# A helical minibinder against a Bacillales RNA polymerase sigma subunit

The starting design was an 82-residue helical minibinder lying across the helices of a Bacillales RNA polymerase sigma subunit, or possibly just one domain of it. Nobody measured binding here: all structures and outcomes were computed predictions.

Target sequence: MAGRPFTRGGFIIGVPKLSEPKQVRLLLSDIHALQARANSGDYTAVDVLVDLGAAIKQANLTRRQREALHYVYVRDMTQSAAAAEMGSRQQRVADYVAGAEQKIADVYYYWAGHKEGYDV

Starting binder: MDIISLIYKYIKKYIRRFKSNDFSSEIVSILTNIVFTFIGNPEDEEKKADNYLKRIFKVLKKRSKSNPEAKELLKIFEKLFQ

Co-folded model of the target and the binder:
């Protein structure tokens, strides 16, 4: 999916299946590299980022889940450092991140069964 | 439906068919900023969404003078968002 074929959420030719939360985690870990590729004209990266944005929107994350993803993946902080920023404990941040990744993976799972991520 | 979701839907639908090396780069930059807004802790999602849409229109209007695909996409987006 990142640098991968066009197939949306769940059909994978040589790439991880994003309906699994571990694969969502790996995608989020690459988000800055994906942005750099997209900005240099790599349309595969554009497709991946657009789908991720739509999946995050459709996942209906809580504010705390969004904050946890921000600190961990956008700011590249450890979960302990993110916890300090959020006024939480590290295990709470781990739970927010895991819950967010599952919700996003559920969106990709839904799309794979209904092919919604390629809708016009 | 909120405006960000509509932006994702229609930009994705049309930009690939109107592929151009100049204006597509500017649009992609706007889209990546939108993605980071949704992951981040945005101060005002609705205001930012409107501003992103205005920036997309500005790019399309600028490019429509010399790019027929940008001109066609501008007409489509004006109908969808106005």
């Amino acid at each position: 999916m990142a640098g991968r074929p066009f197939t949306r959420g769940g059909f994978i030719i040589g790439v991880p299946k994003l309906s699994e939360p571990k694969q969502v985690r790996l995608l989020l870990s690459d988000i800055h590299a994906l942005q750099a590729r997209a900005n240099s004209g790599d349309y595969t990266a554009v497709d991946v980022l657009v789908d991720l944005g739509a999946a995050i929107k459709q996942a209906n994350l809580t504010r705390r889940q969004r904050e946890a993803l921000h600190y961990v993946y956008v700011r590249d902080m450890t979960q302990s450092a993110a916890a300090a920023e959020m006024g939480s404990r590290q295990q709470r941040v781990a739970d927010y991140v895991a819950g967010a990744e599952q919700k996003i993976a559920d969106v990709y799972y839904y799309w794979a069964g209904h092919k919604e991520g390629y809708d016009v | 439906m909120d405006i960000i979701s509509l932006i994702y839907k229609y930009i994705k639908k049309y930009i690939r068919r109107f592929k151009s090396n100049d204006f597509s780069s500017e649009i992609v930059s706007i889209l990546t900023n939108i993605v980071f807004t949704f992951i981040g802790n945005p101060e005002d999602e609705e205001k930012k969404a409107d501003n992103y849409l205005k920036r997309i229109f500005k790019v399309l209007k600028k490019r429509s003078k010399s790019n027929p695909e940008a001109k066609e996409l501008l007409k489509i987006f004006e109908k969808l968002f106005q």

The binder's first helix ran past the target's Tyr43, Asp47, Val50 and Asp51. Its second helix and the following loop covered a largely hydrophobic surface including the target's Ile31, Leu49, Gly53, Ile56 and Val74. Salt bridges to the target's Lys57 and Arg66 flanked this patch.

Each trial swapped binder residues in the parent sequence, meaning the best design up to that point, and was compared with it.

## The second helix and its neighbors

The first trial combined S29Q, F36M and E45A. Ser29 had grazed the target's Asn39, Phe36 had rested on its Ile31, His32, Gln35 and Val74, and Glu45 had paired with its Arg66. Together the swaps were predicted to improve binding, and all were kept. Gln29 still grazed Asn39, Met36 lay against Ile31 and Gln35, Ala45 made no lasting contact, and the binder's Thr32 gained a hydrogen bond to Asn39. Flexible methionine may have let the helix settle better, though no swap was tested alone.

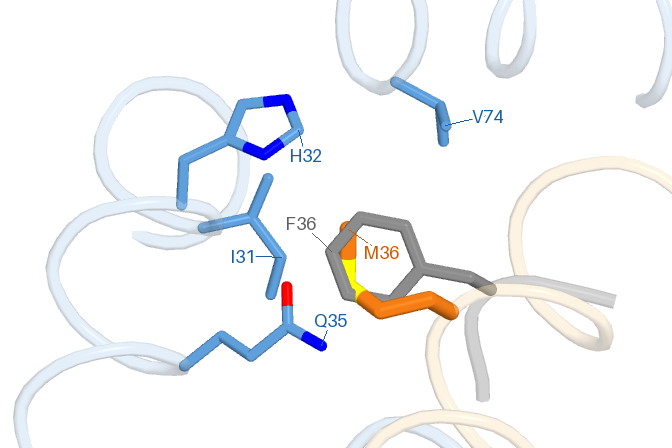
F36M beside the target's Ile31, His32, Gln35 and Val74, with the old side chain gray, the new one orange and target residues blue. These views use one predicted model apiece and draw its polar contacts as dashes; the text follows the consensus of the predictions, so the two can differ.

Next came D2E, I15V and L31S, at residues that had formed a salt bridge with the target's Lys57, leaned on its Tyr43 and covered its Val50, respectively. The set was predicted to impair binding severely and was dropped. The model could not place the binder reliably, perhaps because valine and serine offered too little nonpolar surface.

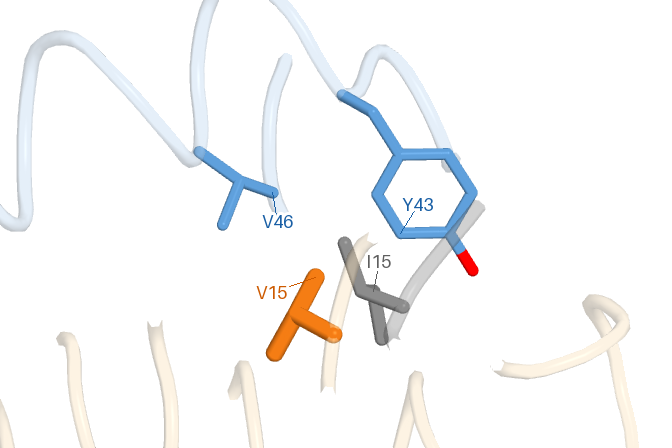
I15V near the target's Tyr43 and Val46.

V35T changed a valine that sat against the target's Leu49. It was predicted to impair binding, so valine stayed. Thr35 only brushed Leu49 and Gly53. Threonine is close to valine in shape, but its hydroxyl was probably unwelcome on this greasy surface.

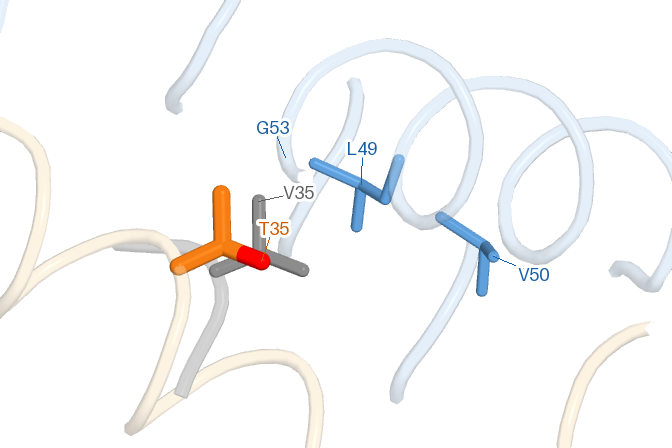
V35T with the target's Leu49, Val50 and Gly53.

## Around the target's Lys57 and Val50

The following trial made D2S, K9D and I34V. Asp2 had paired with the target's Lys57, while Lys9 and Ile34 had no persistent target contact in the parent sequence. This combination was predicted to improve binding and became the new parent sequence. The binder shifted: Ser2 and Val34 made no stable contact, but Asp9 took over the salt bridge. The binder's Ser5 also hydrogen-bonded to Lys57, and its Tyr8 to the backbone of the target's Val50 and Ala54. Moving the negative charge along the binder plausibly favored this arrangement, although the swaps were not separated.

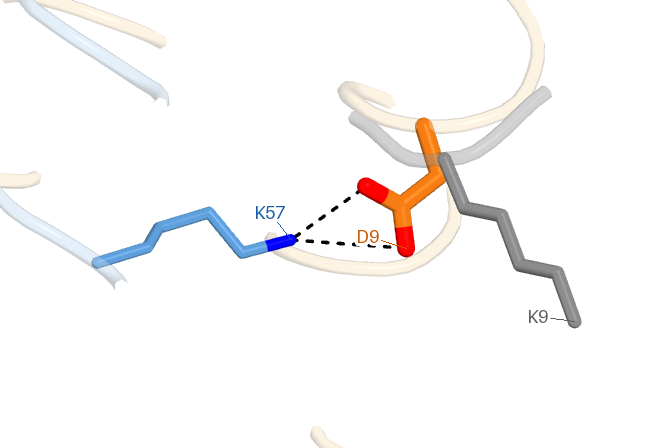
K9D and the target's Lys57, with the old binder superimposed on the new pose.

V28P and L31Q altered light contacts in the second helix, where Val28 had skimmed the target's Ala38, Asn39, Tyr43 and Val46, and Leu31 its Val50. The pair was predicted to impair binding badly and was discarded. No trustworthy pose emerged. Proline can disrupt a helix and glutamine is polar, so either could have been responsible.

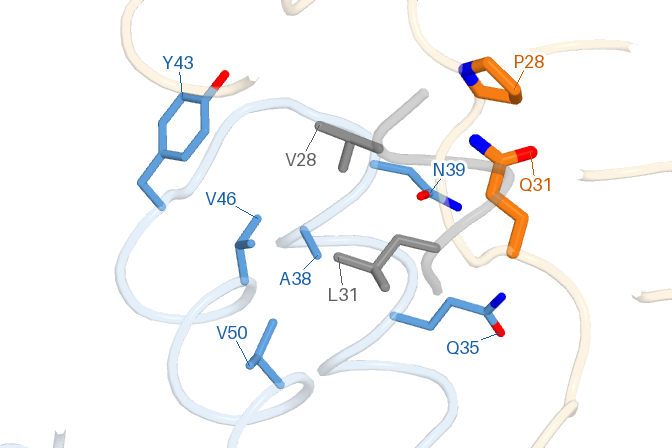
V28P and L31Q with the target's Gln35, Ala38, Asn39, Tyr43, Val46 and Val50.

E69K reversed a charge in the binder's fourth helix, at a position with no regular target contact. It was predicted to impair binding sharply, and glutamate was retained. Lys69 did not engage the target either, yet the binder's Tyr8 lost its hydrogen bonds and its contact with the target's Lys57. The contacts did not explain how the effect traveled.

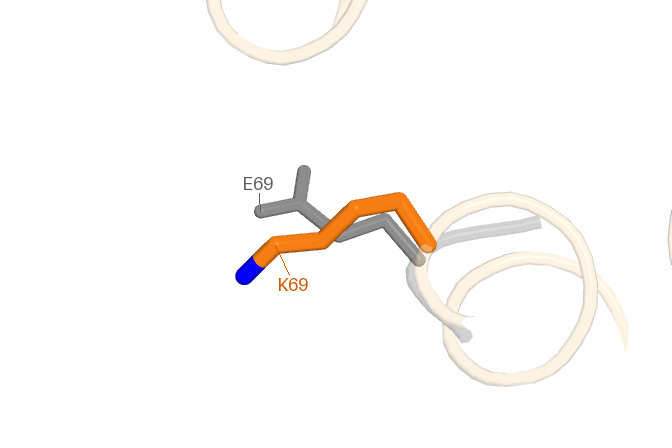
E69K, with no target residue close enough to draw.

S5D and I15L followed. Ser5 had hydrogen-bonded to the target's Lys57, and Ile15 had just reached its Val46. These swaps were predicted to improve binding, and both went forward. Asp5 lay against Lys57, Leu15 lightly touched Val46 and Val50, and the binder's Lys19 and Val28 settled onto the target's Tyr43. Extra negative charge near the lysine may have helped, as may leucine's greater preference for helices.

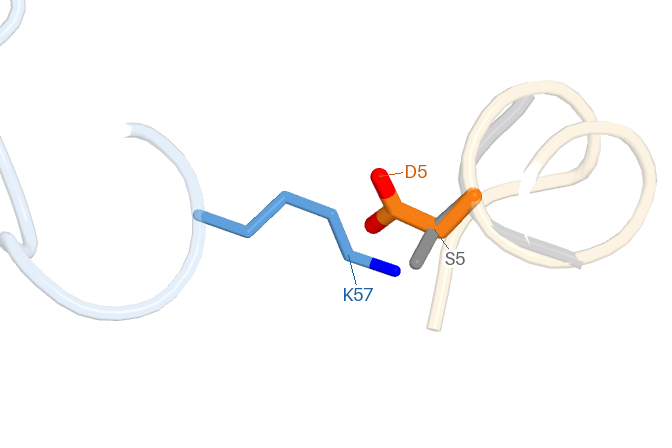
S5D next to the target's Lys57.

## The binder's Tyr8 and the loop after its second helix

One trial joined D5Q, T32E and I39Q. Asp5 had rested on the target's Lys57. Thr32 had hydrogen-bonded to its Gln35 and Asn39 and touched Leu49, while Ile39 had nestled among its Ile56, Leu69 and Val74. The trio was predicted to impair binding greatly and was rejected. Its placement was uncertain; putting an amide into the hydrophobic pocket was one likely cost.

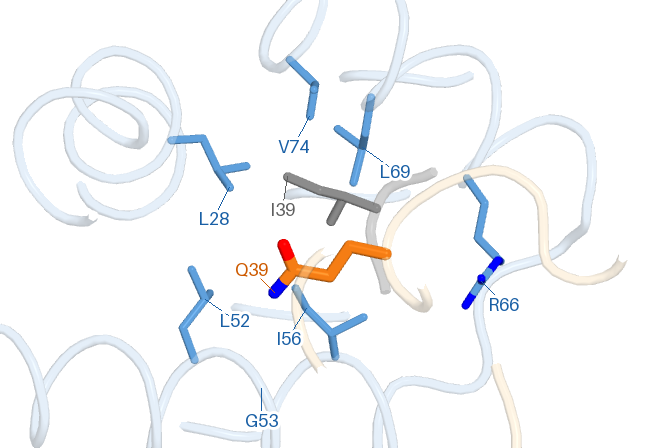
I39Q among the target's Leu28, Leu52, Gly53, Ile56, Arg66, Leu69 and Val74.

Y8F removed the hydroxyl from a tyrosine that had hydrogen-bonded to the backbone of the target's Val50 and Ala54 and lain over Gly53, Ala54 and Lys57. This was predicted to impair binding, so tyrosine remained. Phe8 still covered Gly53 and Ala54, but the hydrogen bonds vanished, along with the salt bridge from the binder's Asp9. The hydroxyl probably helped position the first helix.

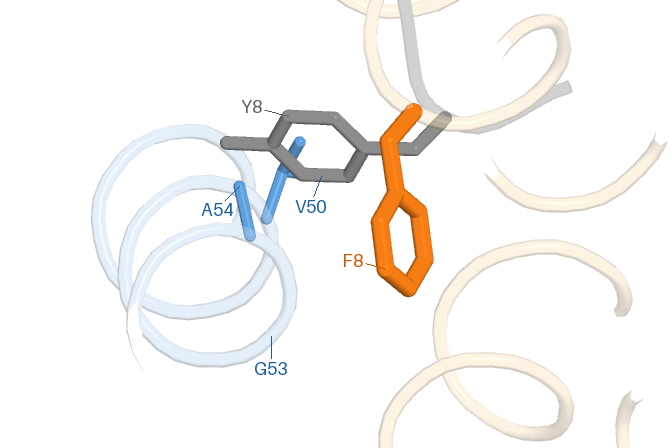
Y8F with the target's Val50, Gly53 and Ala54.

D5S, T37D and G40V changed the aspartate beside the target's Lys57 and the residues whose backbones hydrogen-bonded to its Arg66. Collectively they were predicted to impair binding heavily, and none was kept. The model found no convincing pose. Glycine permits backbone angles that valine resists, so the turn may have been strained.

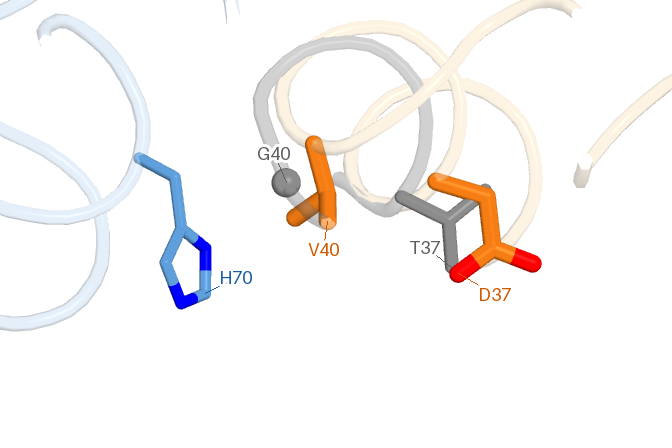
T37D and G40V near the target's His70.

Y8E, V28R and I39L replaced the tyrosine bonded to the target's backbone, the valine on its Tyr43, and the isoleucine in its Ile56 pocket. Here too the swaps were predicted to impair binding severely and were abandoned. No reliable complex was obtained. New charges on nonpolar contacts were a plausible cause, leaving leucine's own effect unknown.

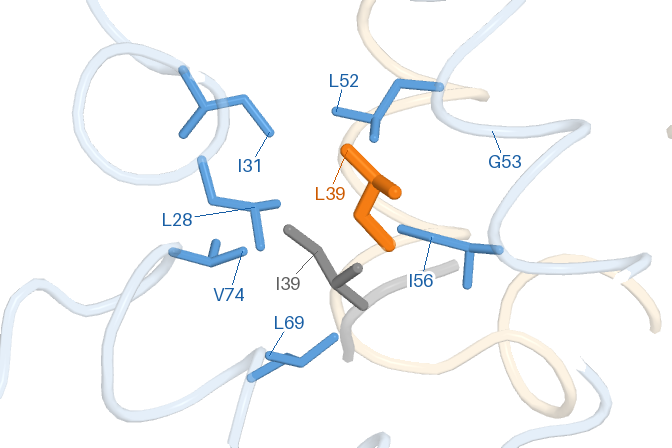
I39L with the target's Leu28, Ile31, Leu52, Gly53, Ile56, Leu69 and Val74.

D5E, K12R and I39T changed residues resting on the target's Lys57, Val50 and Ile56 pocket, respectively. The group was predicted to impair binding by a wide margin and was set aside. Again the pose was unresolved. The first two swaps preserved charge, which made the smaller, more polar threonine a reasonable suspect.

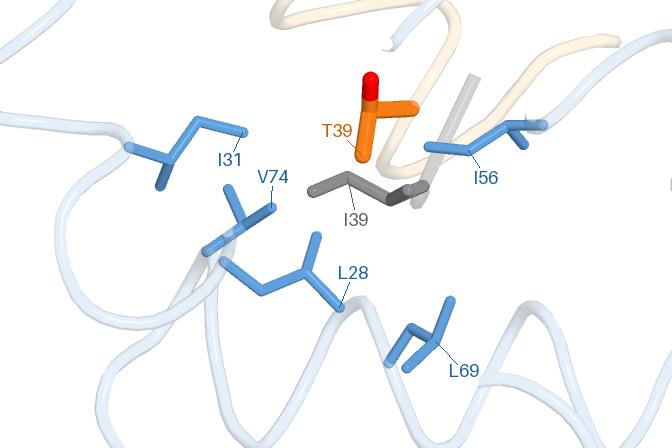
I39T with the target's Leu28, Ile31, Ile56, Leu69 and Val74.

Y8N and T37W took away the tyrosine over the target's Gly53 and the threonine whose backbone bonded to its Arg66. They were predicted to impair binding strongly, leaving the parent sequence unchanged. In a shifted pose, Asn8 touched the target's Val50 and kept a hydrogen bond to its backbone, while Trp37 found no steady partner. Losing the tyrosine ring and the Arg66 bond may both have mattered.

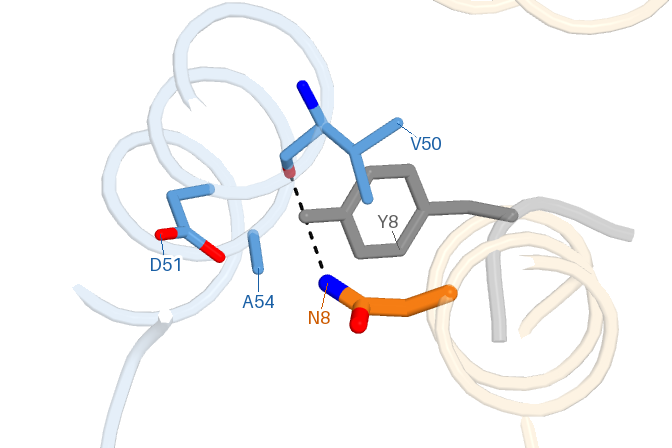
Y8N with the target's Val50, Asp51 and Ala54.

F38V shrank a side chain that had covered the target's Gly53, Ile56 and Lys57 while its backbone bonded to Arg66. Alone, it was predicted to impair binding drastically, so phenylalanine stayed. Val38 no longer reached Ile56, and the backbone bonds to Arg66 from binder positions 37, 38 and 40 disappeared. The ring apparently both filled the surface and held the turn in place.

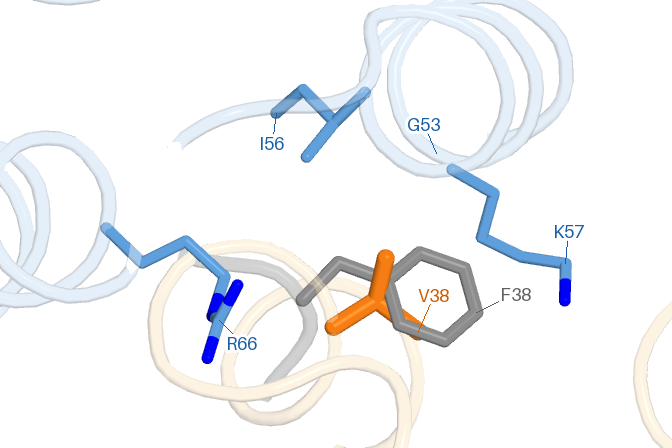
F38V with the target's Gly53, Ile56, Lys57 and Arg66.

## Across the helix faces and the target's Arg66

K12F, L15Y and T32S were tried together. Lys12 had lain on the target's Val50, Leu15 had brushed its Val46 and Val50, and Thr32 had engaged its Gln35, Asn39 and Leu49. The variant was predicted to impair binding substantially and was dropped. Phe12 touched the target's Phe6 and Val50, and Tyr15 its Tyr43, but Ser32 held only Asn39. The binder's Thr37 and Gly40 also released Arg66, so the added rings may have displaced the helices.

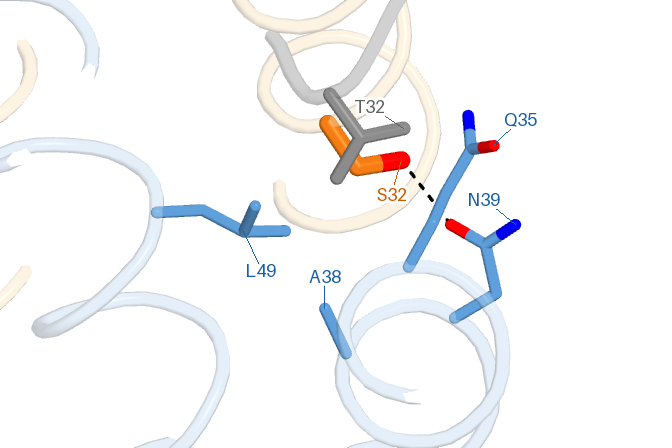
T32S with the target's Gln35, Ala38, Asn39 and Leu49.

D5F, Y8F and P42K changed the aspartate against the target's Lys57, the tyrosine bonded to its backbone, and a proline resting on its Arg66. These were predicted to impair binding severely and were not kept. Phe5 and Lys42 retained their neighbors, but Phe8 held only Gly53, and the binder's Thr37 and Gly40 lost their Arg66 bonds. Beyond the missing hydroxyl, lysine beside arginine may have added repulsion.

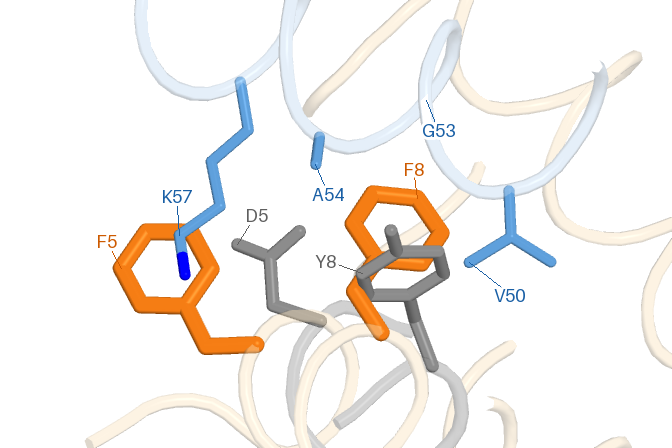
D5F and Y8F with the target's Val50, Gly53, Ala54 and Lys57.

T37L changed only the threonine whose backbone bonded to the target's Arg66. It was predicted to impair binding greatly, and threonine was retained. Leu37 made no lasting contact, and the binder's Gly40 let go of Arg66 too. Threonine probably shaped the end of the helix in a way that leucine, and perhaps aspartate and tryptophan, could not.

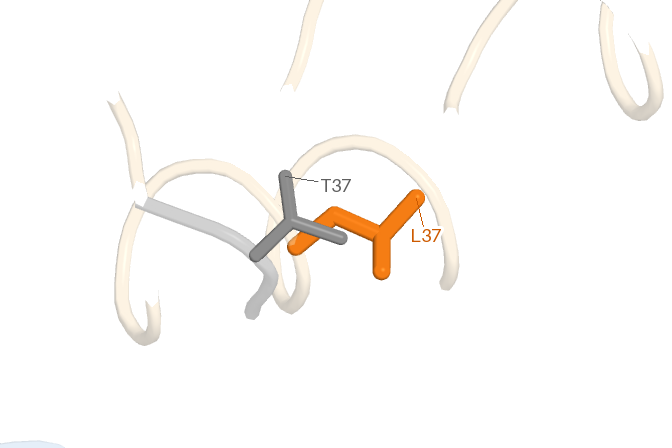
T37L, with no target residue near enough to show.

V28I added a carbon to the valine resting on the target's Tyr43. This swap was predicted to improve binding and entered the parent sequence. Ile28 touched the target's Ala38, Asn39, Tyr43 and Val46 only lightly. It may have filled the space better, but the contacts offered no clear explanation.

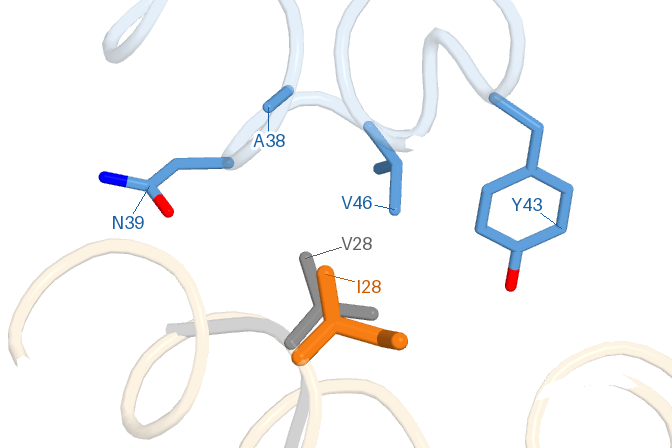
V28I with the target's Ala38, Asn39, Tyr43 and Val46.

Y8F, T37L and K48Q then altered the residues bonded to the target's Val50 and Ala54 backbone and to its Arg66, plus a lysine with no steady target contact. The combination was predicted to impair binding severely and was rejected. The pose moved, Phe8 covered Val50, Gly53 and Ala54 without hydrogen bonding, and neither Leu37 nor Gln48 engaged the target. The separate Y8F and T37L results suggested that those swaps caused much of the loss.

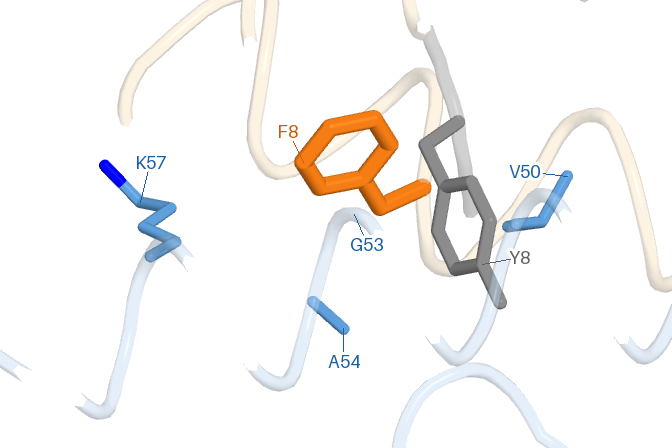
Y8F with the target's Val50, Gly53, Ala54 and Lys57.

## What the target wanted from a binder

The best design carried D2S, S5D, K9D, I15L, V28I, S29Q, I34V, F36M and E45A. It was predicted to bind far better than the starting design, with a confidently modelled interface.

Final binder: MSIIDLIYDYIKKYLRRFKSNDFSSEIIQILTNVVMTFIGNPEDAEKKADNYLKRIFKVLKKRSKSNPEAKELLKIFEKLFQ

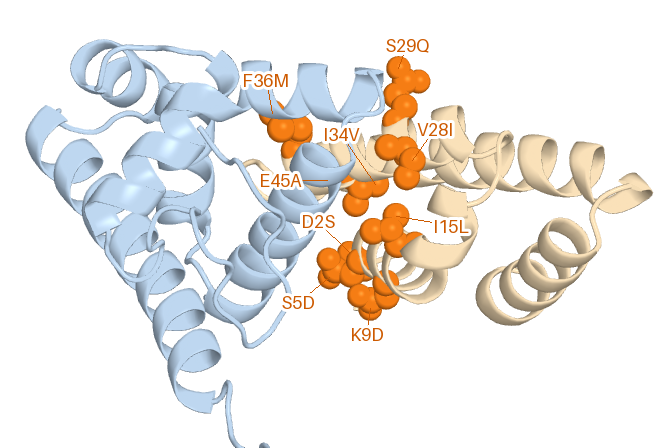
The whole final complex, with the target pale blue, the binder pale orange and side chains that differ from the start as orange spheres.

The predictions favored a hydrophobic center made of the binder's Val35 over the target's Leu49 and Gly53, and its aromatic Phe38 over Gly53, Ile56 and Lys57. They also favored the binder's Tyr8, with a hydroxyl for the target's backbone, and Thr37, which appeared to support the turn that bonded to Arg66. Isoleucine was preferred to valine at binder position 28. Single swaps supported each of these choices.

Grouped swaps gave weaker support for the binder's Asp5 and Asp9 near the target's Lys57, its nonpolar Leu15, Leu31, Met36 and Ile39, its hydrogen-bonding Thr32, and Gly40 in the turn. The predictions argued against polar or smaller side chains in the hydrophobic center, against reshaping that turn, and against assuming that a residue outside the interface, such as the binder's Glu69, was free to change.